# An antibody Fv against a Paramecium RING-type domain-containing protein

Target, a RING-type domain-containing protein from Paramecium: MIQIVEERSEGQQSQQFGIDEAISRRWDEVANQLRQEIQQLERQMWQNNVDRMFQKGNGVPKKYLQKLKQMKMGKSNRQCSICCNQFEKDELIIQLPCKHIYHKFCVESWLQNSTKCPNCRADVLEELRGLEK

Starting Fv, numbered sequentially along each chain: VH: EVQLQESGPSLVKPSQTLSLTCSVTGDSVTSGNWSWIRKFPGNKLEYMGYITYEGGALYHPSLKSRISITRDTSKNQYYLQLNSVTTEDTATYYCARTSGEYWGQGTSVTVSS VL: DIVLTQSPATLSVTPGDSVSLSCRASQSIGRLLHWYQQKSHESPRLLIKYASESLSGIPSRFSGSGSGTDFTLSINSVETEDFGMYFCQQKLLFPKTFGGGTKLEIK

Co-folded model of the target and the binder:
């Protein structure tokens, strides 16, 4: 009886170790799949929000566009979420009042169709009017 | 200099899965965004989708149910999978950096019985 | 989807002629239009970004203009190496659609 318990315990430990590795590997697979699904949902939500922002139809008047902070990009791995290209060093970028950054021509083209930040939907025109004197 | 090269089958039967590989040299797949674009007979270009430097992908709505774009950062490659192909998927397939500055040479794929 | 309409579909010219290729967008895209050239048996080559910015190494005879919905690629004094397909691409909204192309061919 004692030897049977020891042999079963050793065999159960070997099976439990193999099962634990299989469960861990499956959890890694599930985590990766969930991460991809979340990214796809976030991009779909972004597309839906773009349609809403453009349907409202009003852009930022040109005189307010000229008030946007313009700078040159340093070295970066970040991307412009409008054109979906990464920023290159020395490209002209604009930082919106909400601090999100975009290529100059991308965000100027976007703001001809919407007053909202593409990322956070803050109202750029409203914030720029608050700075007007 | 960044270089891209497509590889994969030139002939695929209808209802099968088309699988293509893009090998990237001169830069890391994690340092940019990467696209798949195809050109149909008759010279029409279609933007199929892209994978970001973070590994997420976005797909053309007409392909969303059957397309997958993935990558392997250790091999510095990214991939196209197109399920359930028909003769309408016959095209030259290009991988390209999303900026449009770097393209592979293209690989011709025919879907035929 | 933003539709880009290129015209004419085919343009037949003699080397030395100057030509203009048109791309019209179905809605305003600001300046977010790129122009590509594709010669026979080659990959597309980016010529112009942001409607009017030439890439390094592109001959000065190529220029782009326009904003909003109407865009033009101009080739001043076409050379024999310029024959091929020309495509526009919009970069404002996904999918980043291409125009149907203009074939530039020898007369």
């Amino acid at each position: 009886m004692i030897q049977i318990v020891e042999e079963r315990s050793e065999g159960q430990q070997s099976q439990q170790f193999g099962i634990d590795e299989a469960i861990s590997r499956r959890w890694d697979e599930v985590a990766n799949q969930l991460r991809q699904e979340i990214q796809q949902l976030e991009r779909q939500m972004w597309q839906n929000n773009v349609d809403r922002m453009f349907q409202k139809g009003n852009g930022v008047p040109k005189k307010y566009l000229q008030k946007l902070k313009q700078m040159k990009m340093g070295k970066s791995n970040r991307q412009c979420s409008i054109c979906c290209n990464q920023f290159e060093k020395d490209e002209l970028i604009i930082q919106l009042p909400c601090k999100h950054i975009y290529h100059k021509f991308c965000v100027e083209s976007w703001l001809q169709n919407s007053t909202k930040c593409p990322n956070c939907r803050a109202d750029v025109l409203e914030e720029l009017r608050g700075l007007e004197k | 200099e960044v270089q891209l090269q497509e590889s994969g089958p030139s002939l695929v039967k209808p209802s099968q899965t088309l699988s293509l590989t893009c090998s990237v040299t001169g830069d890391s797949v994690t340092s940019g965004n990467w696209s798949w674009i195809r050109k149909f007979p008759g010279n029409k270009l279609e933007y199929m989708g892209y994978i970001t430097y973070e590994g997420g992908a976005l797909y053309h709505p007409s392909l969303k149910s059957r397309i997958s774009i993935t990558r392997d950062t250790s091999k510095n490659q990214y991939y196209l999978q197109l399920n359930s192909v028909t003769t309408e998927d016959t095209a030259t397939y290009y991988c390209a950096r999303t900026s449009g500055e770097y393209w592979g040479q293209g690989t011709s794929v025919t879907v035929s019985s | 989807d933003i539709v880009l309409t290129q015209s004419p579909a085919t343009l037949s010219v003699t080397p030395g002629d100057s030509v203009s290729l048109s791309c019209r967008a179905s809605q305003s895209i600001g300046r977010l239009l790129h122009w590509y050239q594709q010669k026979s048996h080659e990959s597309p080559r980016l010529l112009i970004k942001y409607a009017s910015e030439s890439l390094s190494g592109i001959p000065s005879r190529f220029s782009g203009s326009g904003s909003g919905t109407d865009f033009t690629l101009s080739i001043n004094s076409v050379e024999t190496e310029d024959f091929g397909m020309y495509f526009c691409q919009q970069k404002l909204l996904f999918p980043k659609t291409f125009g149907g192309g203009t074939k530039l061919e020898i007369k």

All structures here came from models, and every effect on binding was predicted from them rather than measured.

## CDR-H2 beside the target's Arg43 and Cys84

The first variant was H:Tyr50Phe (H: marks the binder's heavy chain, L: its light chain, and target residues have no prefix). The tyrosine hydrogen-bonded to Arg43 and packed against Cys84. Compared with the starting design, the initial reference, the change was predicted to be harmless. Phenylalanine lost the hydrogen bond but still rested on Cys84, suggesting that the hydroxyl contributed little. With no gain, the reference stayed.

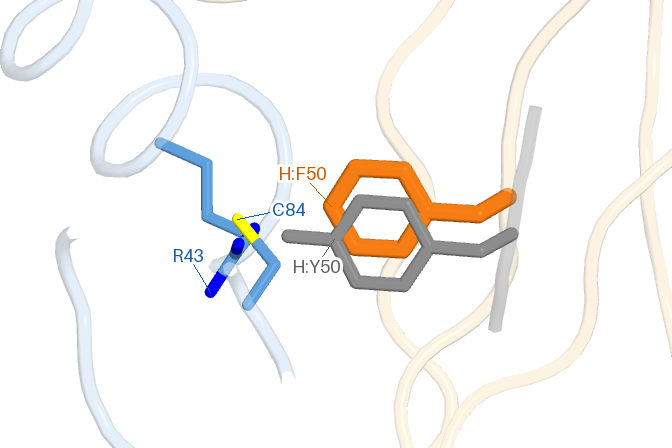
H:Tyr50Phe near Arg43 and Cys84, with the old side chain in gray, the new one in orange and target residues in blue. Here and below, any dashes link polar atoms that lie close in one sampled model; the text follows the consensus of the predictions, so the two can differ.

H:Tyr50Ser replaced the same tyrosine, between Arg43 and Cys84, with a small polar residue. It came out far behind in the prediction, and the complex could not be modelled with confidence. Since phenylalanine was tolerated and serine was not, the ring's bulk probably mattered more than the presence of a hydroxyl.

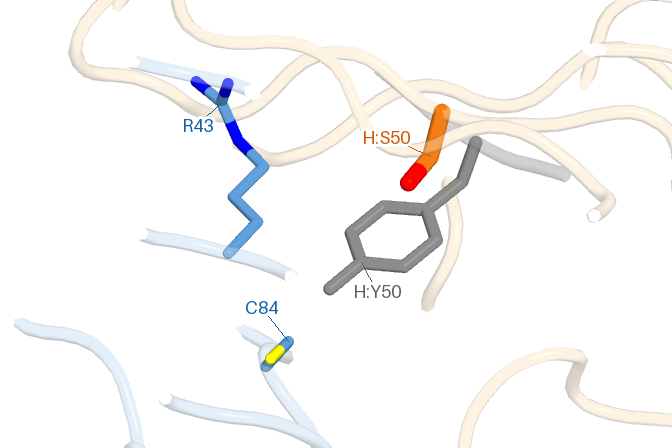
H:Tyr50Ser with the target's Arg43 and Cys84.

## The light chain over the target's Phe54 and Phe105

L:Leu32Tyr/L:Glu53Phe/L:Leu93Tyr introduced three aromatic residues together. L:Leu32 had lain against Phe105, Cys106 and Ser109, L:Glu53 against Phe105, and L:Leu93 against Phe54. The predicted effect was strongly negative, and no reliable binding arrangement emerged. Aromatic rings often pair well, but these larger side chains may have crowded an already occupied surface. No single change could be blamed.

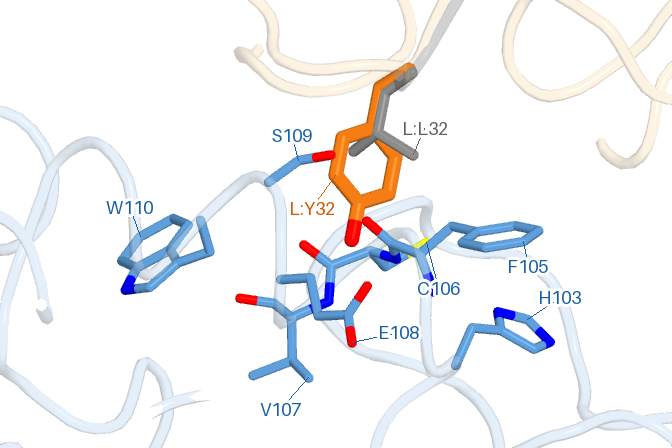
L:Leu32Tyr, laid onto the reference pose, with the target's His103 and Phe105 through Trp110.

## The heavy-chain loops

H:Glu54Ala removed a negative charge from CDR-H2, where the glutamate only grazed Gln39. Predicted binding was essentially unchanged, and the reference stayed. Alanine was just as marginal a neighbor to Gln39, so this side chain apparently did little in the starting complex.

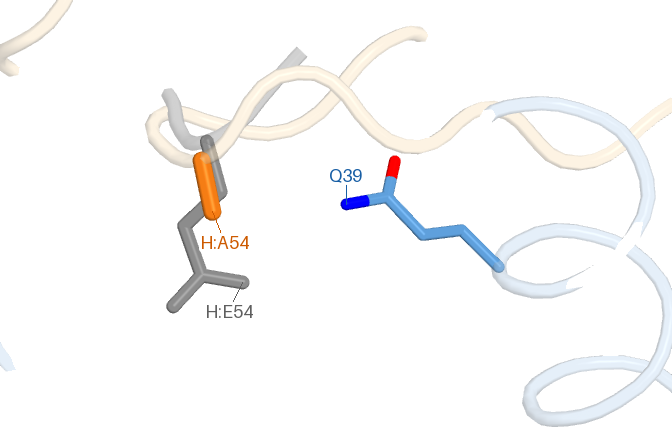
H:Glu54Ala beside the target's Gln39.

In CDR-H3, H:Ser99Tyr enlarged a residue whose backbone hydrogen-bonded to Asn85. It was predicted to weaken binding. The tyrosine kept that bond and added packing against Asn85, so the contacts did not explain the loss. A bulky ring may have been awkward to accommodate in this short loop.

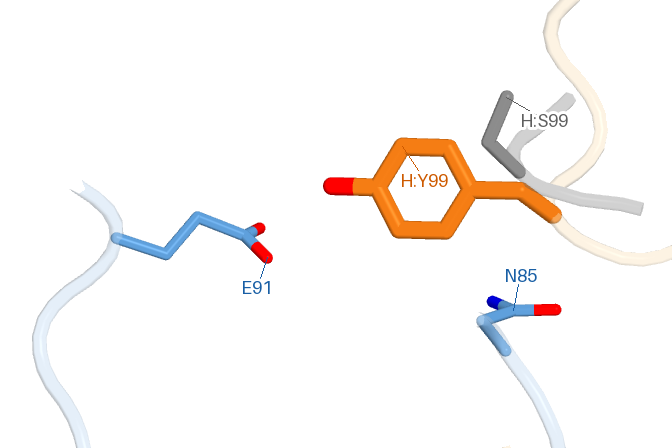
H:Ser99Tyr with the target's Asn85 and Glu91.

H:Gly55Tyr added a side chain at a CDR-H2 position that had scarcely reached Gln39. The variant came out level in the prediction and was not kept. The new ring packed against Arg43, but H:Tyr53 lost its packing on Gln79, and the two effects may have cancelled.

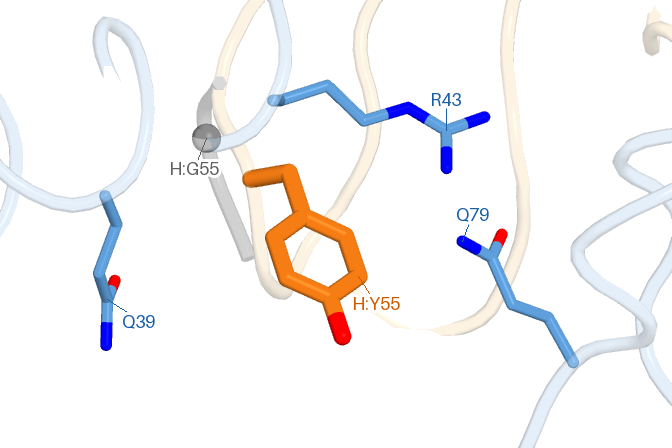
H:Gly55Tyr near the target's Gln39, Arg43 and Gln79, with the old binder laid onto the new pose.

H:Tyr53Gln exchanged the ring resting on Gln79 for a flexible amide. The predicted effect was neutral, leaving the reference in place. Glutamine hydrogen-bonded to Gln86 and the backbone of Asn77, while L:Tyr50 gained packing on Cys106. This polar target loop seemed to accept hydrogen bonding in place of ring packing.

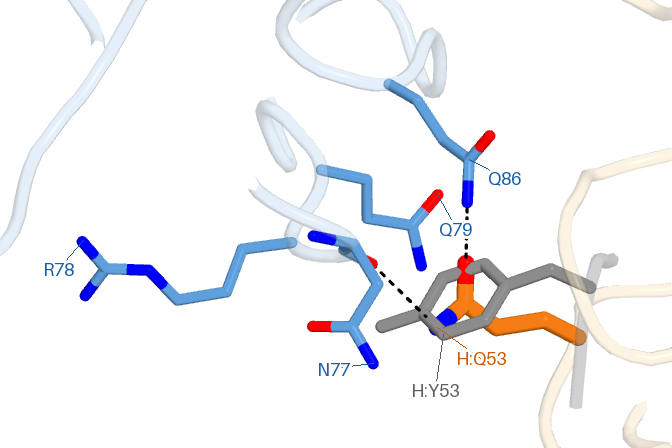
H:Tyr53Gln with the target's Asn77, Arg78, Gln79 and Gln86.

## CDR-L3 and CDR-H1 around the target's Ile82–Glu88 loop

L:Lys91Leu made a CDR-L3 residue hydrophobic where it lightly touched Ile82, Cys83 and Asn85. The change was predicted to be harmful. Leucine remained only loosely in contact with Ile82 and Cys83. H:Ser99 lost its bond to Asn85, and L:Leu92 lost its packing on Ser109 and Trp110. New contacts, from H:Tyr53 to Asn77, H:Leu58 to Gln40 and H:Thr98 to Asn85, evidently did not compensate. A branched, nonpolar side chain may have fitted poorly beside the loop's polar groups.

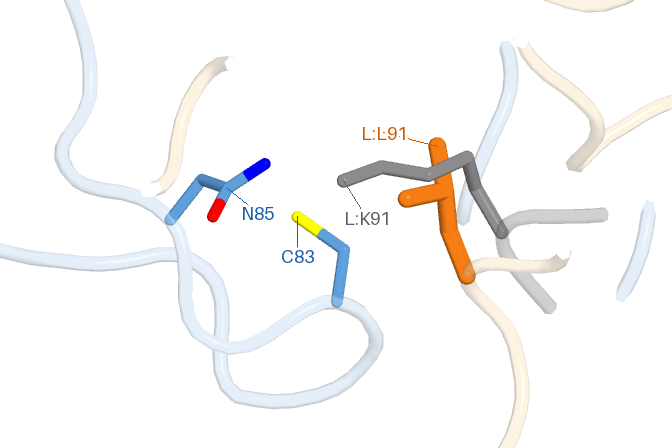
L:Lys91Leu with the target's Cys83 and Asn85.

H:Gly32Arg placed a long, positive side chain in CDR-H1, where glycine had hardly touched Gln86. It was predicted to strengthen binding and became the reference. The arginine packed along Gln86 and formed a salt bridge with Glu88. Its neighbor H:Asn33 gained hydrogen bonds to Gln86, and H:Tyr59 settled against Gln40. The likely benefit was that arginine had both the reach and the complementary charge to engage a previously unused glutamate.

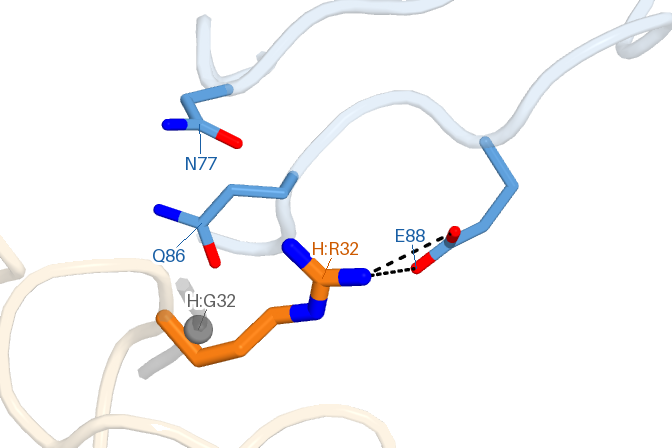
H:Gly32Arg with the target's Asn77, Gln86 and Glu88.

H:Tyr53Phe/L:Ile29Val/L:Lys96Trp altered three loops. H:Tyr53 had packed on Gln79, L:Ile29 had brushed Ser109, and L:Lys96 had packed on Cys83 while hydrogen-bonding to the Ile82 backbone. The variant came out ahead in the prediction, and all three changes entered the reference.

Phenylalanine and valine kept their predecessors' contacts, whereas tryptophan packed on Cys84 instead. Elsewhere, L:Gln27 reached Phe54 and Lys56, and the H:Ala57 backbone bonded to Gln40, while the recently gained contacts of H:Asn33 and H:Tyr59 disappeared. Covering Cys84 with a broad ring was a plausible benefit, but no variant isolated it.

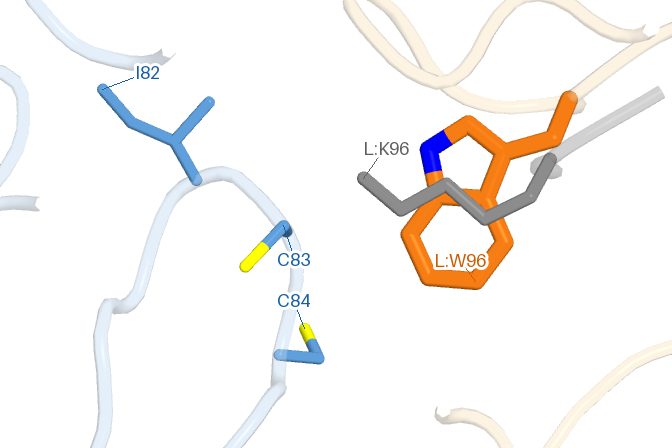
L:Lys96Trp with the target's Ile82, Cys83 and Cys84.

L:Phe94Lys replaced a CDR-L3 ring that, in this reference, made only glancing contact with Gln47 and Asp51. The predicted effect was negative. Lysine both packed against Gln47 and hydrogen-bonded to it, although L:Gln27 lost touch with Phe54. More direct contact thus brought no advantage, perhaps because the ring had helped support the shape of the binding surface.

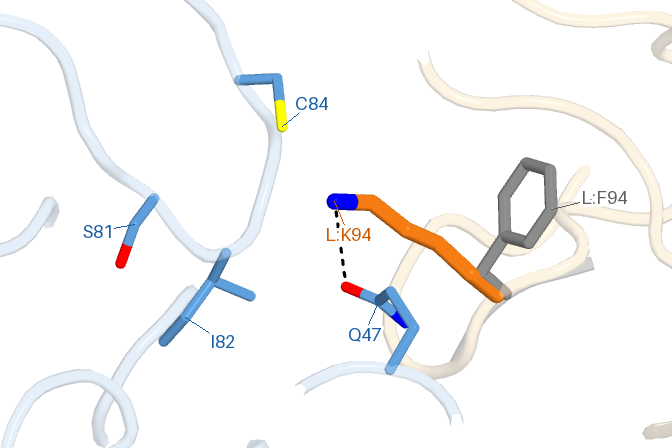
L:Phe94Lys with the target's Gln47, Ser81, Ile82 and Cys84.

## CDR-L1 and CDR-H2 on the flanks of the site

H:Glu54Thr/L:Gln27Asp/L:Gly30His changed both flanks. By this stage H:Glu54 formed a salt bridge with Arg43, L:Gln27 packed on Phe54 and Lys56, and L:Gly30 just skimmed Ser109 and Gln112. The combination was predicted to weaken binding greatly.

Neither threonine nor aspartate held a stable contact. Histidine packed on Phe54 and Ser109, and the binder shifted on the target. H:Arg32 gained bonds to the backbones of Ser76 and Phe87, and H:Asn33 gained one to Gln86. However, H:Asn33 lost its bonds to Gln79 and Cys84, and H:Tyr50 came away from Cys84. The histidine's bulk may have displaced the binder, but its effect could not be separated from the other changes.

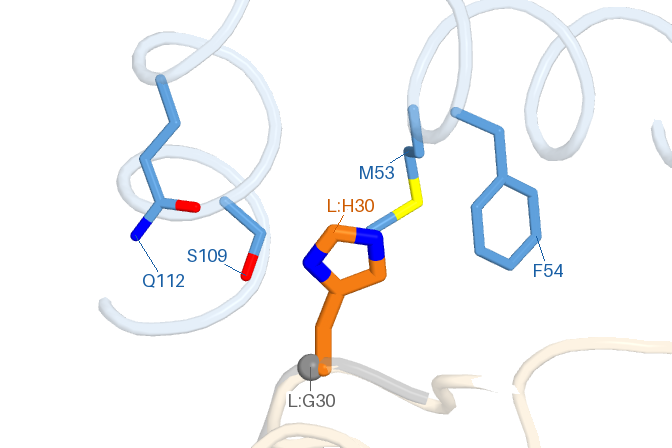
L:Gly30His near the target's Met53, Phe54, Ser109 and Gln112, with the old binder laid onto the new pose.

L:Ser28Leu replaced a serine that hydrogen-bonded to Gln112 and, through its own backbone, to Asn113. The change was predicted to be helpful and was carried into the reference. Leucine kept the backbone bond to Asn113 but lost the bond to Gln112, and L:Gln27 moved off Phe54. The contacts offered no explanation for the gain, though they suggested that the serine's hydroxyl was dispensable.

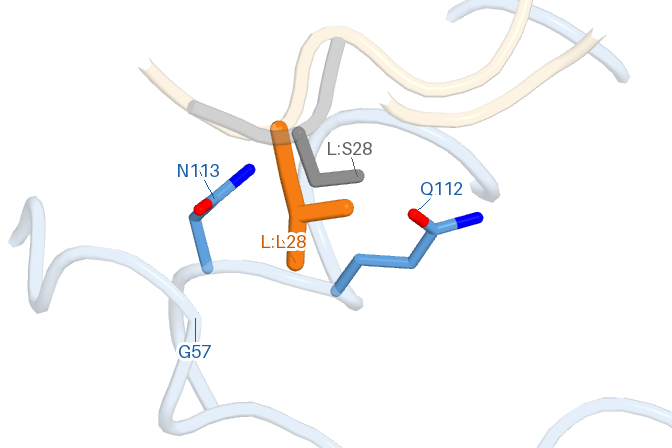
L:Ser28Leu with the target's Gly57, Gln112 and Asn113.

L:Gly30Thr changed only the glycine lying at the edge of Ser109 and Gln112. This variant fell far behind in the prediction and yielded no dependable model of the complex. Glycine may have allowed a close approach to the target helix, or a backbone turn that larger residues resist. Either reading also fitted the earlier variant containing histidine here.

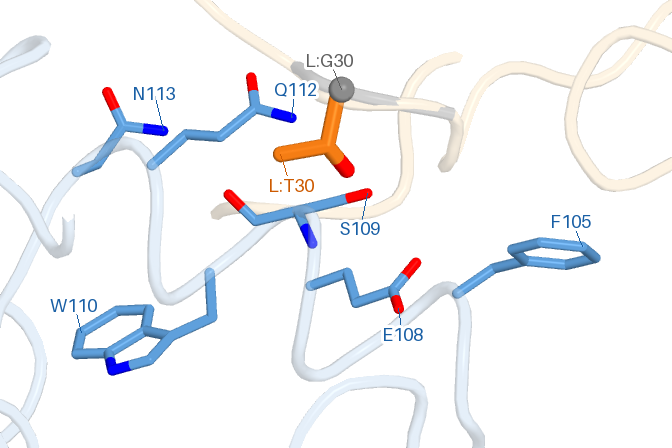
L:Gly30Thr, laid onto the reference pose, with the target's Phe105, Glu108, Ser109, Trp110, Gln112 and Asn113.

## CDR-L3 and CDR-H2 by the target's Cys83 and Gln40–Asp51 helix

L:Lys91Asn shortened a lysine that now packed on Cys83 and hydrogen-bonded to its backbone. It was predicted to be harmless, without displacing the reference. Asparagine only brushed Ile82 and Cys83, and H:Arg32 lost a hydrogen bond to Gln86. Taken with the leucine result on an earlier reference, this suggested that polarity mattered more here than positive charge.

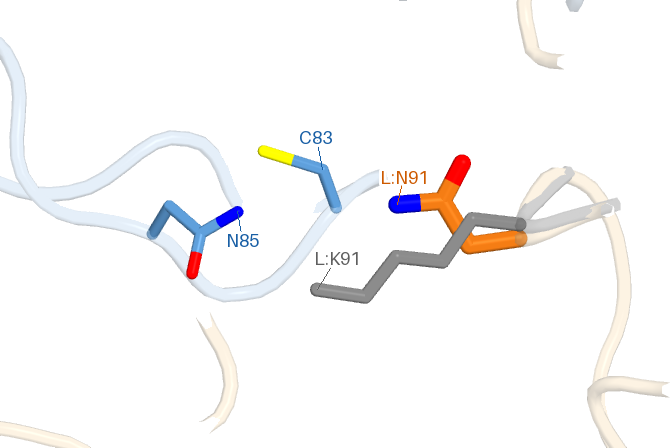
L:Lys91Asn with the target's Cys83 and Asn85.

L:Phe94Ala removed the ring that sat loosely by Gln47 and Asp51. The change was predicted to be very harmful. Alanine kept the same faint contacts, which left the loss unexplained by the interface contacts alone. Since lysine had cost less than alanine, bulk at this position, and preferably a ring, may have braced neighboring parts of the binder.

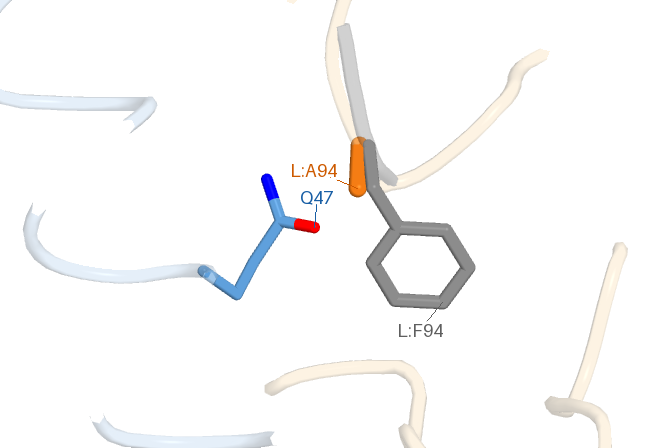
L:Phe94Ala beside the target's Gln47.

H:Ala57Thr added a hydroxyl and a branch to a CDR-H2 residue that was now only marginally touching Gln40 and Arg43. Predicted binding stayed about the same, and the change was not kept. Threonine engaged those residues no more closely, consistent with a tolerant position at the rim.

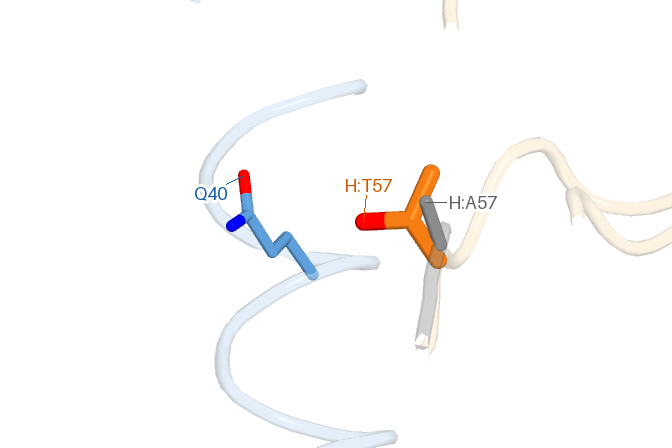
H:Ala57Thr beside the target's Gln40.

## The resulting complex

The best design carried H:Gly32Arg/H:Tyr53Phe/L:Ser28Leu/L:Ile29Val/L:Lys96Trp. It came out far ahead of the starting design in the prediction, with a confidently modelled interface.

Final Fv: VH: EVQLQESGPSLVKPSQTLSLTCSVTGDSVTSRNWSWIRKFPGNKLEYMGYITFEGGALYHPSLKSRISITRDTSKNQYYLQLNSVTTEDTATYYCARTSGEYWGQGTSVTVSS VL: DIVLTQSPATLSVTPGDSVSLSCRASQLVGRLLHWYQQKSHESPRLLIKYASESLSGIPSRFSGSGSGTDFTLSINSVETEDFGMYFCQQKLLFPWTFGGGTKLEIK

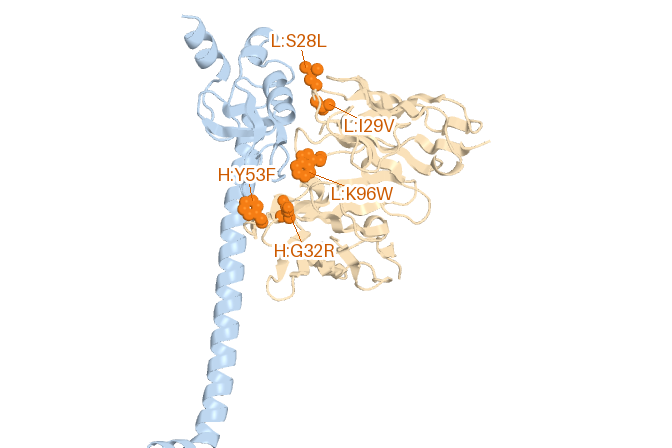
The whole final complex, with the target in pale blue, the binder in pale orange and the side chains that differ from the start as orange spheres.

## What this target wanted from a binder

Along the target's Gln79–Glu88 loop, the predictions favored aromatic packing surrounded by polar contacts. Cys84 was covered by a ring at H:50, either tyrosine or phenylalanine, and by L:Trp96, whose individual benefit was untested. Arginine at H:32 complemented Glu88, while H:Ser31, H:Asn33 and H:Ser99 supplied hydrogen bonds to the loop. Serine was preferred to tyrosine at H:99, and a polar residue to leucine at L:91.

On the face formed by the target's Phe54, Phe105, Cys106, Ser109 and Trp110, the favored design retained packing from L:Arg31, L:Leu32, L:Tyr50, L:Leu92 and L:Leu93. The predictions preferred leucine to serine at L:28, glycine at L:30 and phenylalanine at L:94, although the last two scarcely touched the target.

Near the target's Arg43, H:Leu58 provided packing and H:Glu54 a salt bridge in the final model. Single changes at H:53, H:54, H:55 and H:57 had made little predicted difference when tried, suggesting that this edge was more forgiving.

The predictions argued against shrinking H:50 or L:94, adding a side chain at L:30, and installing several aromatics at once across the light-chain face. They also gave no reason to favor a change merely because it added a contact.